The target is a DUF2922 domain-containing protein from Ligilactobacillus.

Target sequence: MKVRALNLGFKAADGKHHTLKLNNVSTNLDEGKLREAMNKLVELDMFQDKFGTKLYAETVSAKYVDTETQTVFTVED

Starting nanobody, numbered sequentially along the chain: QVQLQESGGGLVQAGGSLRLSCKASGISLRFLLTTWYRQAPGKERELVALIFPDGLTATVDSVKGRFTISRDNVQNTVYLEMNNLKPEDTAVYYCNAYDDRYDENYWGQGTQVTVSS

The predicted pose of the binder on its target:
């Protein structure tokens, strides 16, 4: 089974990379809207982790990631 | 406890309109990435529309111009307005809310939309 995710990559304020992942994106979303949304998230100062670190300090990338899963068997119970 | 409750589904004629609601309790949707997914019989679940915490929205090409996602922060509810419905829009529609601050996902139980010709 193939699934597609969209990974929105940011740099957090501590310099570490942070990814916002969208699952099951079977068709593409508008690139311009994605870029605008990511830039707006960077502008807002309301998304902090539990330590107070700003999660979206800088936009880095947007990537579609395809994952293929091949089931060997399933145990039903 | 965080709960999402979908409503507004039903049977509608082709060309008709419905508005789905996803009402949240226990968490404020204004901080969350809220997404409508749908799953038709025998098909994989697919993303339909999303609204970012900042209020920006996106929809997939197959529903562009027909479906609109919006959020009411006072009522803590996200809506999917569906116009010019087609039989291929028949599916169970699910609301998902994702809190990227804590890596937490919440799902509703789904609401059935059936579009007859």
């Amino acid at each position: 089974m193939k699934v597609r995710a969209l990974n929105l990559g940011f740099k957090a304020a501590d310099g570490k990379h942070h990814t916002l992942k969208l699952n099951n994106v079977s068709t593409n979303l508008d690139e311009g809207k994605l870029r605008e949304a990511m830039n707006k998230l960077v502008e807002l100062d309301m998304f902090q982790d539990k330590f107070g670190t700003k999660l979206y300090a800088e936009t880095v990338s947007a990537k579609y990631v395809d994952t293929e899963t091949q089931t060997v068997f399933t145990v039903e119970d | 406890q965080v709960q999402l409750q979908e409503s507004g589904g039903g049977l509608v004629q082709a060309g008709g309109s419905l508005r789905l609601s996803c009402k949240a309790s226990g968490i404020s949707l204004r901080f969350l990435l809220t997404t409508w997914y749908r799953q038709a019989p025998g098909k994989e679940r697919e993303l339909v529309a999303l609204i970012f915490p900042d209020g920006l929205t996106a929809t997939v090409d197959s529903v562009k111009g027909r479906f609109t996602i919006s959020r009411d922060n006072v009522q803590n509810t996200v809506y999917l307005e569906m116009n010019n419905l087609k039989p291929e829009d028949t599916a169970v529609y699910y609301c998902n809310a994702y809190d990227d601050r804590y890596d937490e996902n919440y799902w509703g139980q789904g609401t059935q939309v059936t579009v007859s010709s």

All structures and binding effects described here are predicted by computation, and none has been measured in a laboratory.

## Mutant 1: R101M

In the starting design, our first baseline, R101 in the binder's CDR3 lies against target loop residues Q48 and L55. What happens when uncharged methionine replaces it?

Result: The mutant is predicted to bind far worse and is dropped. It has no reliable modelled placement on the target, so contacts cannot tell us why methionine fares poorly in this sequence.

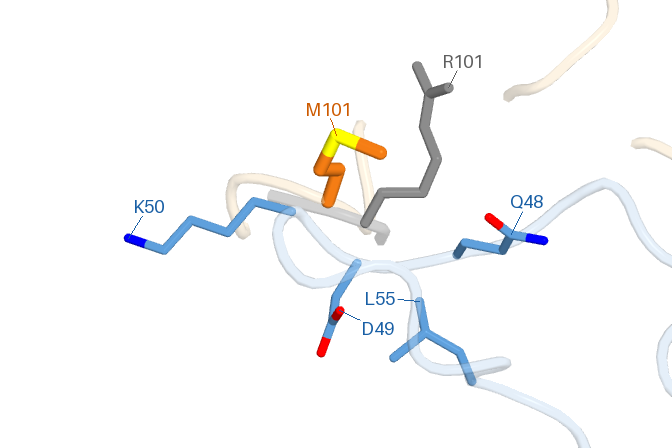
R101M laid onto the earlier design's pose near target Q48 and L55, with the old side chain gray, the new one orange and target residues blue. In every panel, a dashed line is a polar contact in that particular model; the discussion ignores those that don't recur across predictions.

## Mutant 2: R101Y

Can tyrosine, with its ring and polar tip, stand in for the binder's R101 beside target Q48 and L55?

Result: Predicted binding is greatly reduced, and the baseline stays. The pose is again uncertain, though a rigid ring may fit poorly where a flexible chain lay.

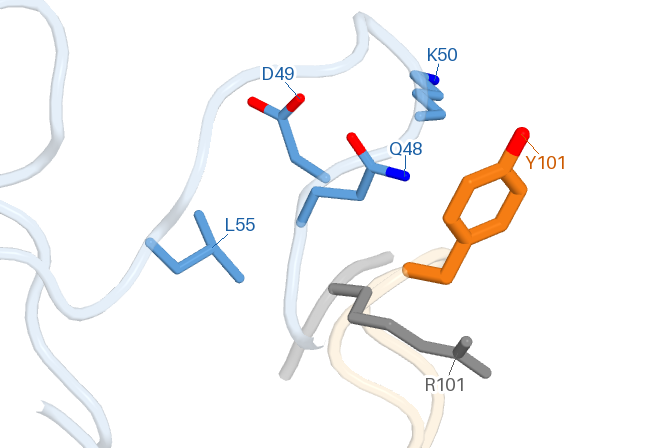
R101Y with target Q48, D49, K50 and L55.

## Mutant 3: R30Y, L50G, Y102R

The binder's R30 in CDR1 grazes target M46, its L50 in CDR2 rests on target L22 and L29, and its Y102 in CDR3 meets target K50. How does it respond to changing all three?

Result: This mutant scores far below the baseline and is set aside, with no dependable pose. Removing the leucine side chain could leave a hydrophobic gap, but the substitutions cannot be judged separately.

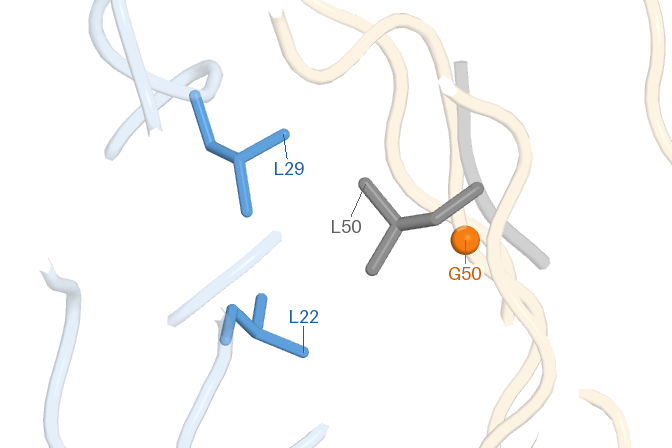
L50G with target L22 and L29.

## Mutant 4: L56Q

L56 in the binder's CDR2 sits against E36 and A37 on a target helix. What does polar glutamine do here?

Result: L56Q is predicted to strengthen binding and becomes the baseline. Glutamine keeps both neighbors and adds a hydrogen bond to target E36. That bond probably explains the gain, since an amide can donate to a carboxylate and leucine cannot.

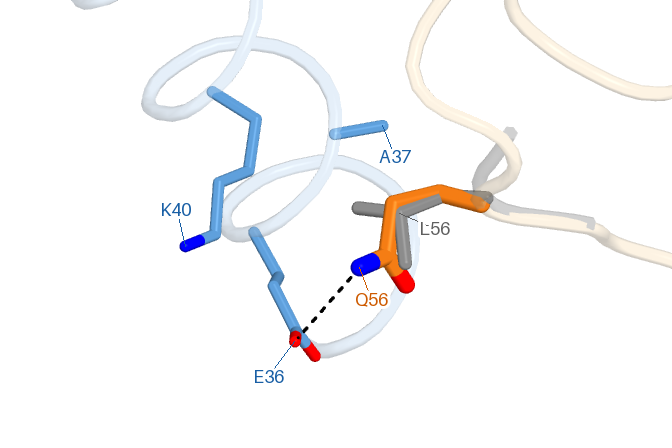
L56Q with target E36, A37 and K40.

## Mutant 5: R101M

With Q56 in place, the binder's R101 touches target F47 as well as Q48 and L55. How does methionine fare in this setting?

Result: The substitution is again computed to be strongly unfavorable and is not kept. No trustworthy pose emerges, and the cause remains unclear.

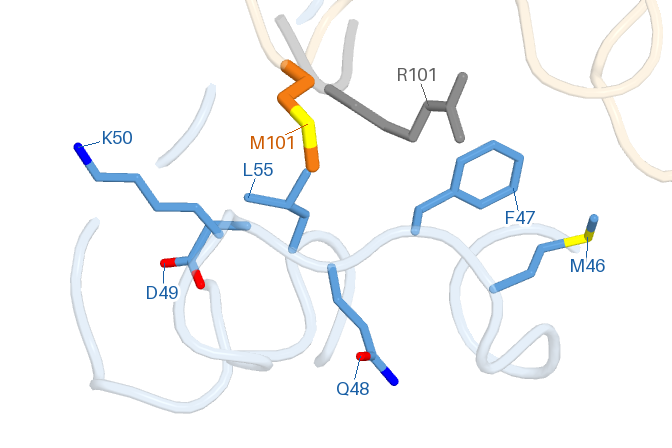
R101M with target F47, Q48 and L55.

## Mutant 6: F52I, P53L, R101D

In the binder's CDR2, F52 contacts target L8, A37 and L41, while P53 contacts target L41 and F47. What if both become branched aliphatic residues, while R101, beside target F47, Q48 and L55, reverses its charge?

Result: The mutant is predicted to bind much worse, so the baseline stands. Its placement is unresolved. Losing the aromatic ring, losing proline's backbone constraint or putting an acid near hydrophobic residues could each contribute.

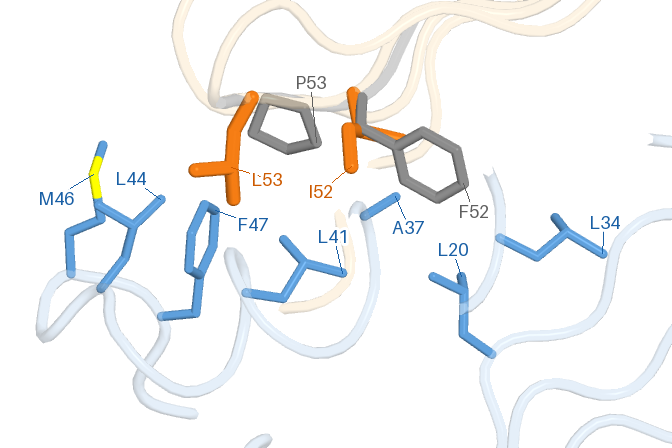
F52I and P53L laid onto the earlier design's pose near target A37, L41 and F47.

## Mutant 7: F52Y, D54Y, Y98D

The binder's F52 lies against target L8, A37 and L41, its D54 against target K40, and its Y98 against target L20. What follows from two new tyrosines in CDR2 and an aspartate in CDR3?

Result: Predicted binding falls sharply, and the mutant is discarded without a credible pose. A hydroxyl at binder position 52 and a charge at 98 may both suit their nonpolar neighbors poorly, though neither is tested alone.

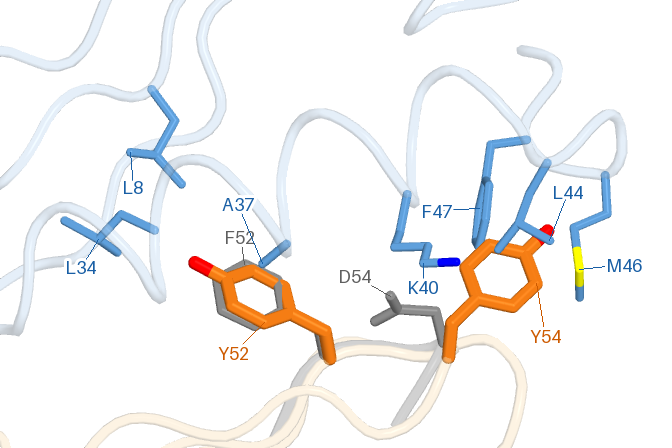
F52Y and D54Y laid onto the earlier design's pose near target L8, A37 and K40.

## Mutant 8: L33V, Q56I, D103K

The binder's L33 in CDR1 rests on target strand residues L20 and L22, its Q56 contacts target A37 and hydrogen-bonds to E36, and its D103 in CDR3 has no steady partner. How do these substitutions add up?

Result: Predicted binding is improved, and all three enter the baseline. The smaller V33 only brushes the target leucines. I56 gives up the hydrogen bond but spans target K33, E36 and A37, and K103 hydrogen-bonds to the backbone of target T19.

Elsewhere, binder L47 and V60 gain contact with target L29 and T27, and binder F52 trades target L41 for L34. Binder Y98 leaves target L20, and D100 lies less closely against target H18. Broader helix coverage and the new backbone bond plausibly help, but no single substitution can take the credit.

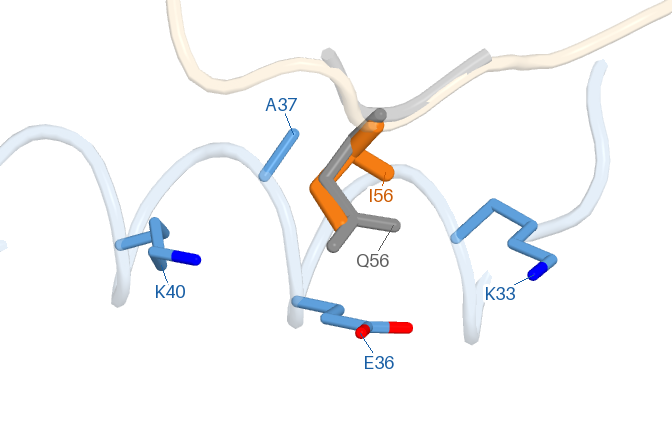
Q56I with target K33, E36, A37 and K40.

## Mutant 9: I56T, D100F

The binder's I56 covers target K33, E36 and A37. Its D100 in CDR3 hydrogen-bonds to target H18 and Y56 and touches L20. What comes of making the first more polar and the second hydrophobic?

Result: The pair is predicted to weaken binding greatly and is dropped. The pose is uncertain, but phenylalanine cannot make aspartate's side-chain hydrogen bonds, and threonine offers the helix less nonpolar surface. Either could matter.

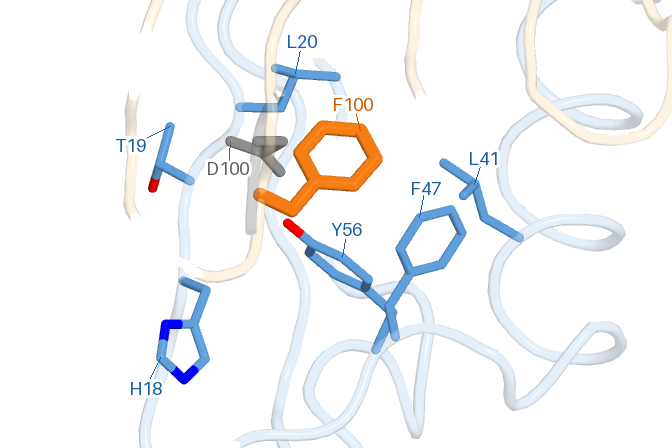
D100F with target H18, L20 and Y56.

## Mutant 10: F52V

The binder's F52 now reaches target L8, L34 and A37. Is a smaller hydrophobic side chain enough?

Result: F52V scores far below the baseline and is not kept. Valine retains only target A37. Binder L50 also loses target L22 and L29, and I56 loses target K33. New contacts from binder D54, I56 and Y98 to target L44, K40 and L20, respectively, apparently do not compensate. The ring probably fills a space between strand and helix and helps seat its neighbors.

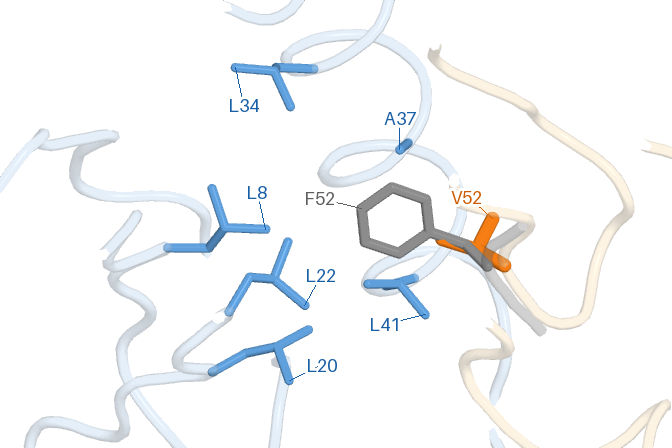
F52V with target L8, L34 and A37.

## Mutant 11: D100H, K103N

The binder's D100 hydrogen-bonds to target H18 and Y56, and its K103 to the backbone of target T19. Can other polar residues do these jobs?

Result: The mutant is predicted to bind far worse, leaving the baseline in place. H100 keeps the bond to target Y56 and touches L20 and F47, but the H18 bond is gone, and N103 finds no lasting partner. Binder Y98 regains target L20, while contacts with target T27, K33 and L34 disappear. The lost hydrogen bonds to the target strand are a plausible cause, though the substitutions are not separated.

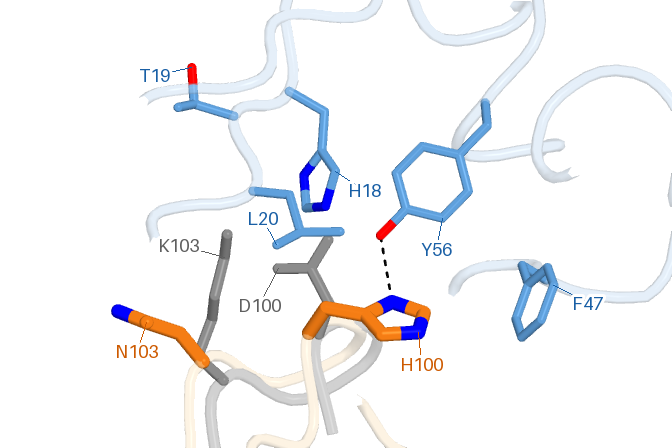
D100H and K103N with target H18, T19 and Y56.

## Mutant 12: D54G, R101M

The binder's D54 lies against target K40 and L41, and its R101 against target F47, Q48 and L55. What happens when both charges are removed?

Result: This mutant is predicted to bind better and becomes the baseline. G54 only skims target K40 and L44, while M101 keeps F47 and L55 but not Q48. Binder F52 loses target L34, and V60 loses target T27.

Methionine suits its hydrophobic partners, and glycine may ease the CDR2 turn or avoid placing a charge beside target L41. Yet R101M alone was strongly unfavorable in the predictions for mutants 1 and 5. Its effect seems to depend on G54, on the substitutions from mutant 8, or on both.

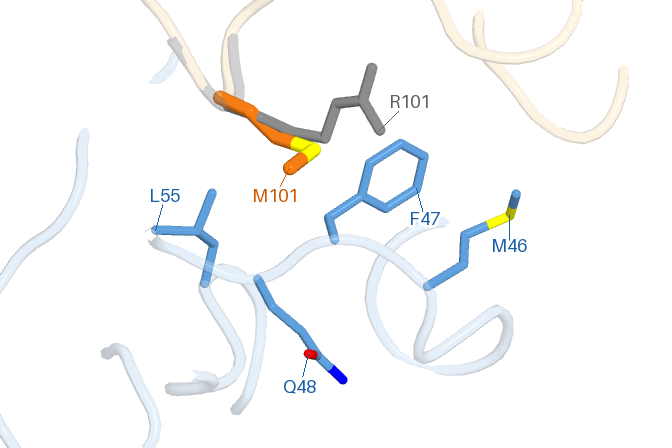
R101M with target M46, F47, Q48 and L55.

## Mutant 13: V33Y, F52V, A58T

The binder's V33 lightly touches target L20 and L22, its F52 contacts target L8 and A37, and its A58 in CDR2 grazes target L29 and K33. What if position 52 shrinks while the other two grow?

Result: Predicted binding is reduced, and the baseline is retained. Y33 meets target L20 and L41 and hydrogen-bonds to target Y56, T58 settles against target L29 and K33, and binder Y98 regains target L20. However, V52 keeps only target A37, and binder L50 and I56 lose the same partners as in mutant 10. That repeated pattern points to F52V as the likely cost.

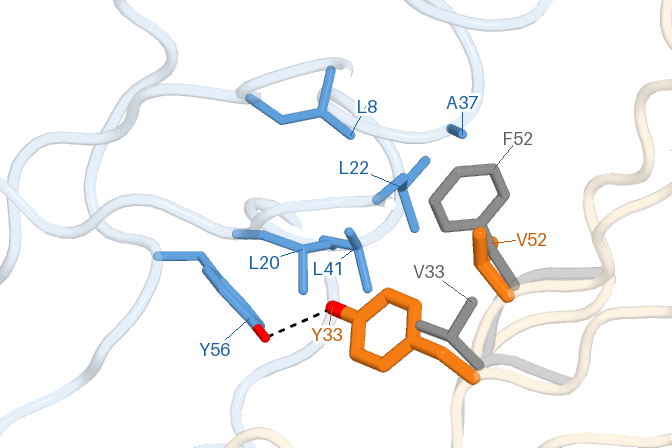
F52V and V33Y with target L8, L20, A37, L41 and Y56.

## Mutant 14: I56L

The binder's I56 now stretches across target K33, E36, A37 and K40. Does it matter if its isomer, leucine, takes over?

Result: I56L is computed to be unfavorable and is dropped. Leucine keeps target E36, A37 and K40 but misses K33. Isoleucine branches closer to the backbone, which seems to fit this helix face better. Leucine has now scored below both glutamine and isoleucine, each of which makes an interaction it lacks.

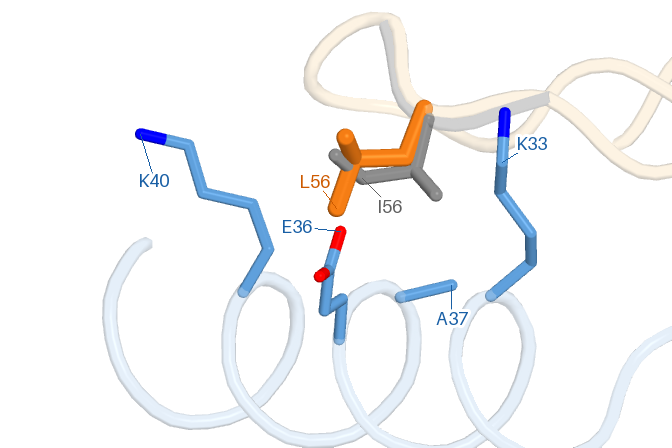
I56L with target K33, E36, A37 and K40.

## Mutant 15: F31Y, M101V, K103H

The binder's F31 in CDR1 rests on target M46, its M101 on target F47 and L55, and its K103 bonds to the backbone of target T19. What is the effect of changing all three?

Result: Predicted binding is essentially unchanged, and the baseline stays. Y31 keeps target M46, V101 holds F47 but not L55, and H103 loses the T19 bond and only brushes target H18. The lost contacts appear dispensable here, unless opposing effects cancel.

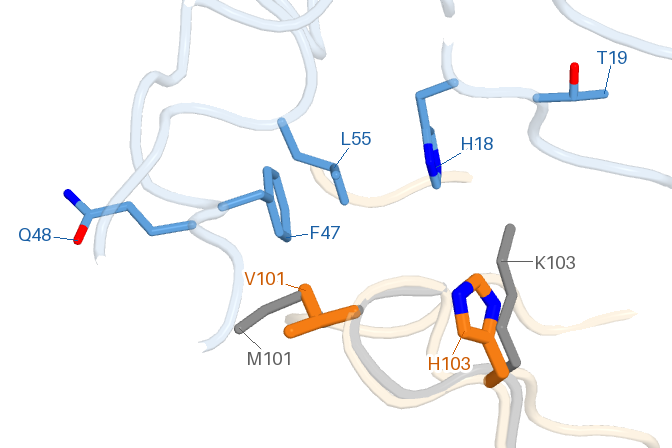
M101V and K103H with target H18, T19, F47 and L55.

## Mutant 16: F52H

Histidine is aromatic like phenylalanine, but smaller and polar. Can it replace the binder's F52 against target L8 and A37?

Result: F52H is predicted to weaken binding severely and is not adopted. It yields no convincing pose. Together with F52V, this suggests that the site needs both bulk and a nonpolar surface.

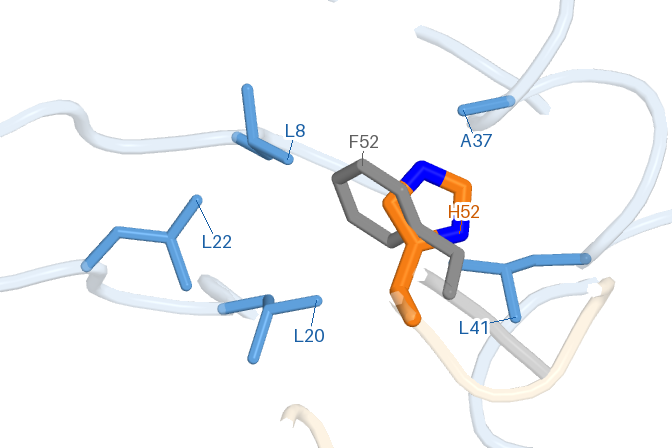
F52H with target L8, L22 and A37.

## Mutant 17: L50K

The binder's L50 nestles against target L22 and L29. How does lysine, a long chain with a charged tip, fare there?

Result: The mutant scores far below the baseline and is dropped. Its position on the target is uncertain, but burying a charge between leucines is likely to be costly.

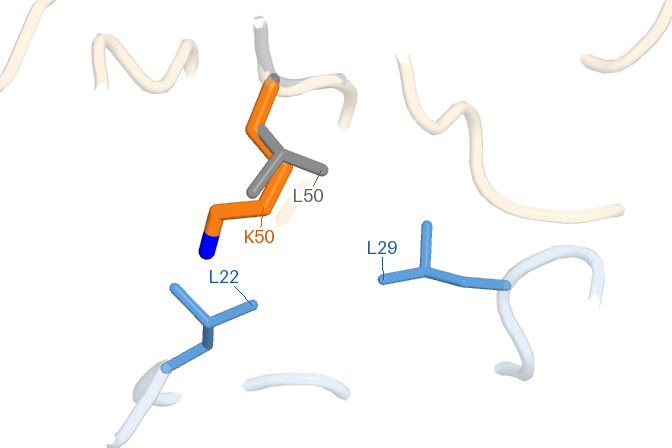
L50K laid onto the earlier design's pose near target L22 and L29.

## Mutant 18: F31Y

The binder's F31 lies against target M46. What does adding a hydroxyl to its ring do, with nothing else changed?

Result: Predicted binding stays about the same, and the baseline keeps F31. Tyrosine makes the same contact with target M46, so the ring probably does the work and the hydroxyl matters little.

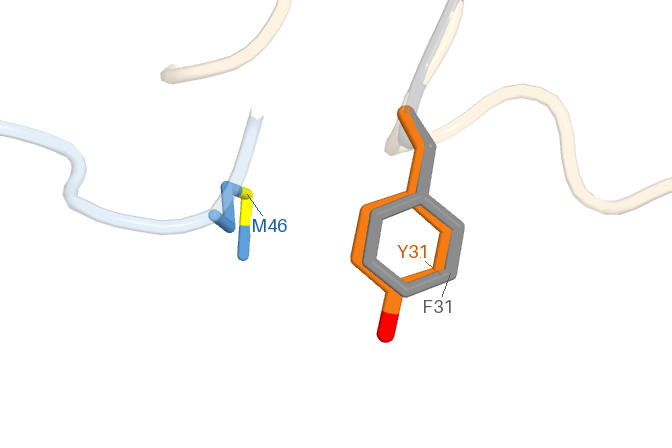
F31Y with target M46.

## What the target wants

The best design is mutant 12, which carries L33V, D54G, L56I, R101M and D103K. It is predicted to bind far better than the starting nanobody, and its interface is modelled with confidence.

Final sequence: QVQLQESGGGLVQAGGSLRLSCKASGISLRFLVTTWYRQAPGKERELVALIFPGGITATVDSVKGRFTISRDNVQNTVYLEMNNLKPEDTAVYYCNAYDDMYKENYWGQGTQVTVSS

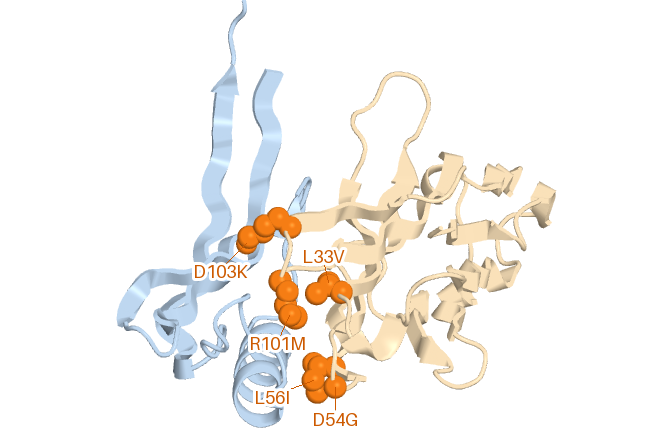
The final complex, with the target pale blue, the binder pale orange and side chains that differ from the start shown as orange spheres.

The predictions favor a hydrophobic center in the binder's CDR2: leucine at 50 against target L22 and L29, and phenylalanine at 52 against target L8 and A37. Binder P53 adjoins them on target L41 and F47, though it is never changed alone. At binder position 56, isoleucine covers the helix from target K33 to K40, and glutamine, bonding to target E36, also scores above leucine.

In CDR3, the predictions favor keeping D100 for its hydrogen bonds to target H18 and Y56, although both replacements came with another substitution. Binder M101 suits target F47 and L55, but is favorable only in the company of other changes. Binder K103 reaches the backbone of target T19, a bond that appears optional. In CDR1, either phenylalanine or tyrosine at 31 serves against target M46.

The binder's framework also contributes, though no mutant tests it. Its Y37, R45, E46, L47 and D61 hydrogen-bond along the target from N23 to N28, often through backbone atoms, and its K64 forms a salt bridge with target D30.

The predictions argue against shrinking binder position 52 or making it polar, placing a charge at 50, and assuming that a substitution behaves the same way in every sequence.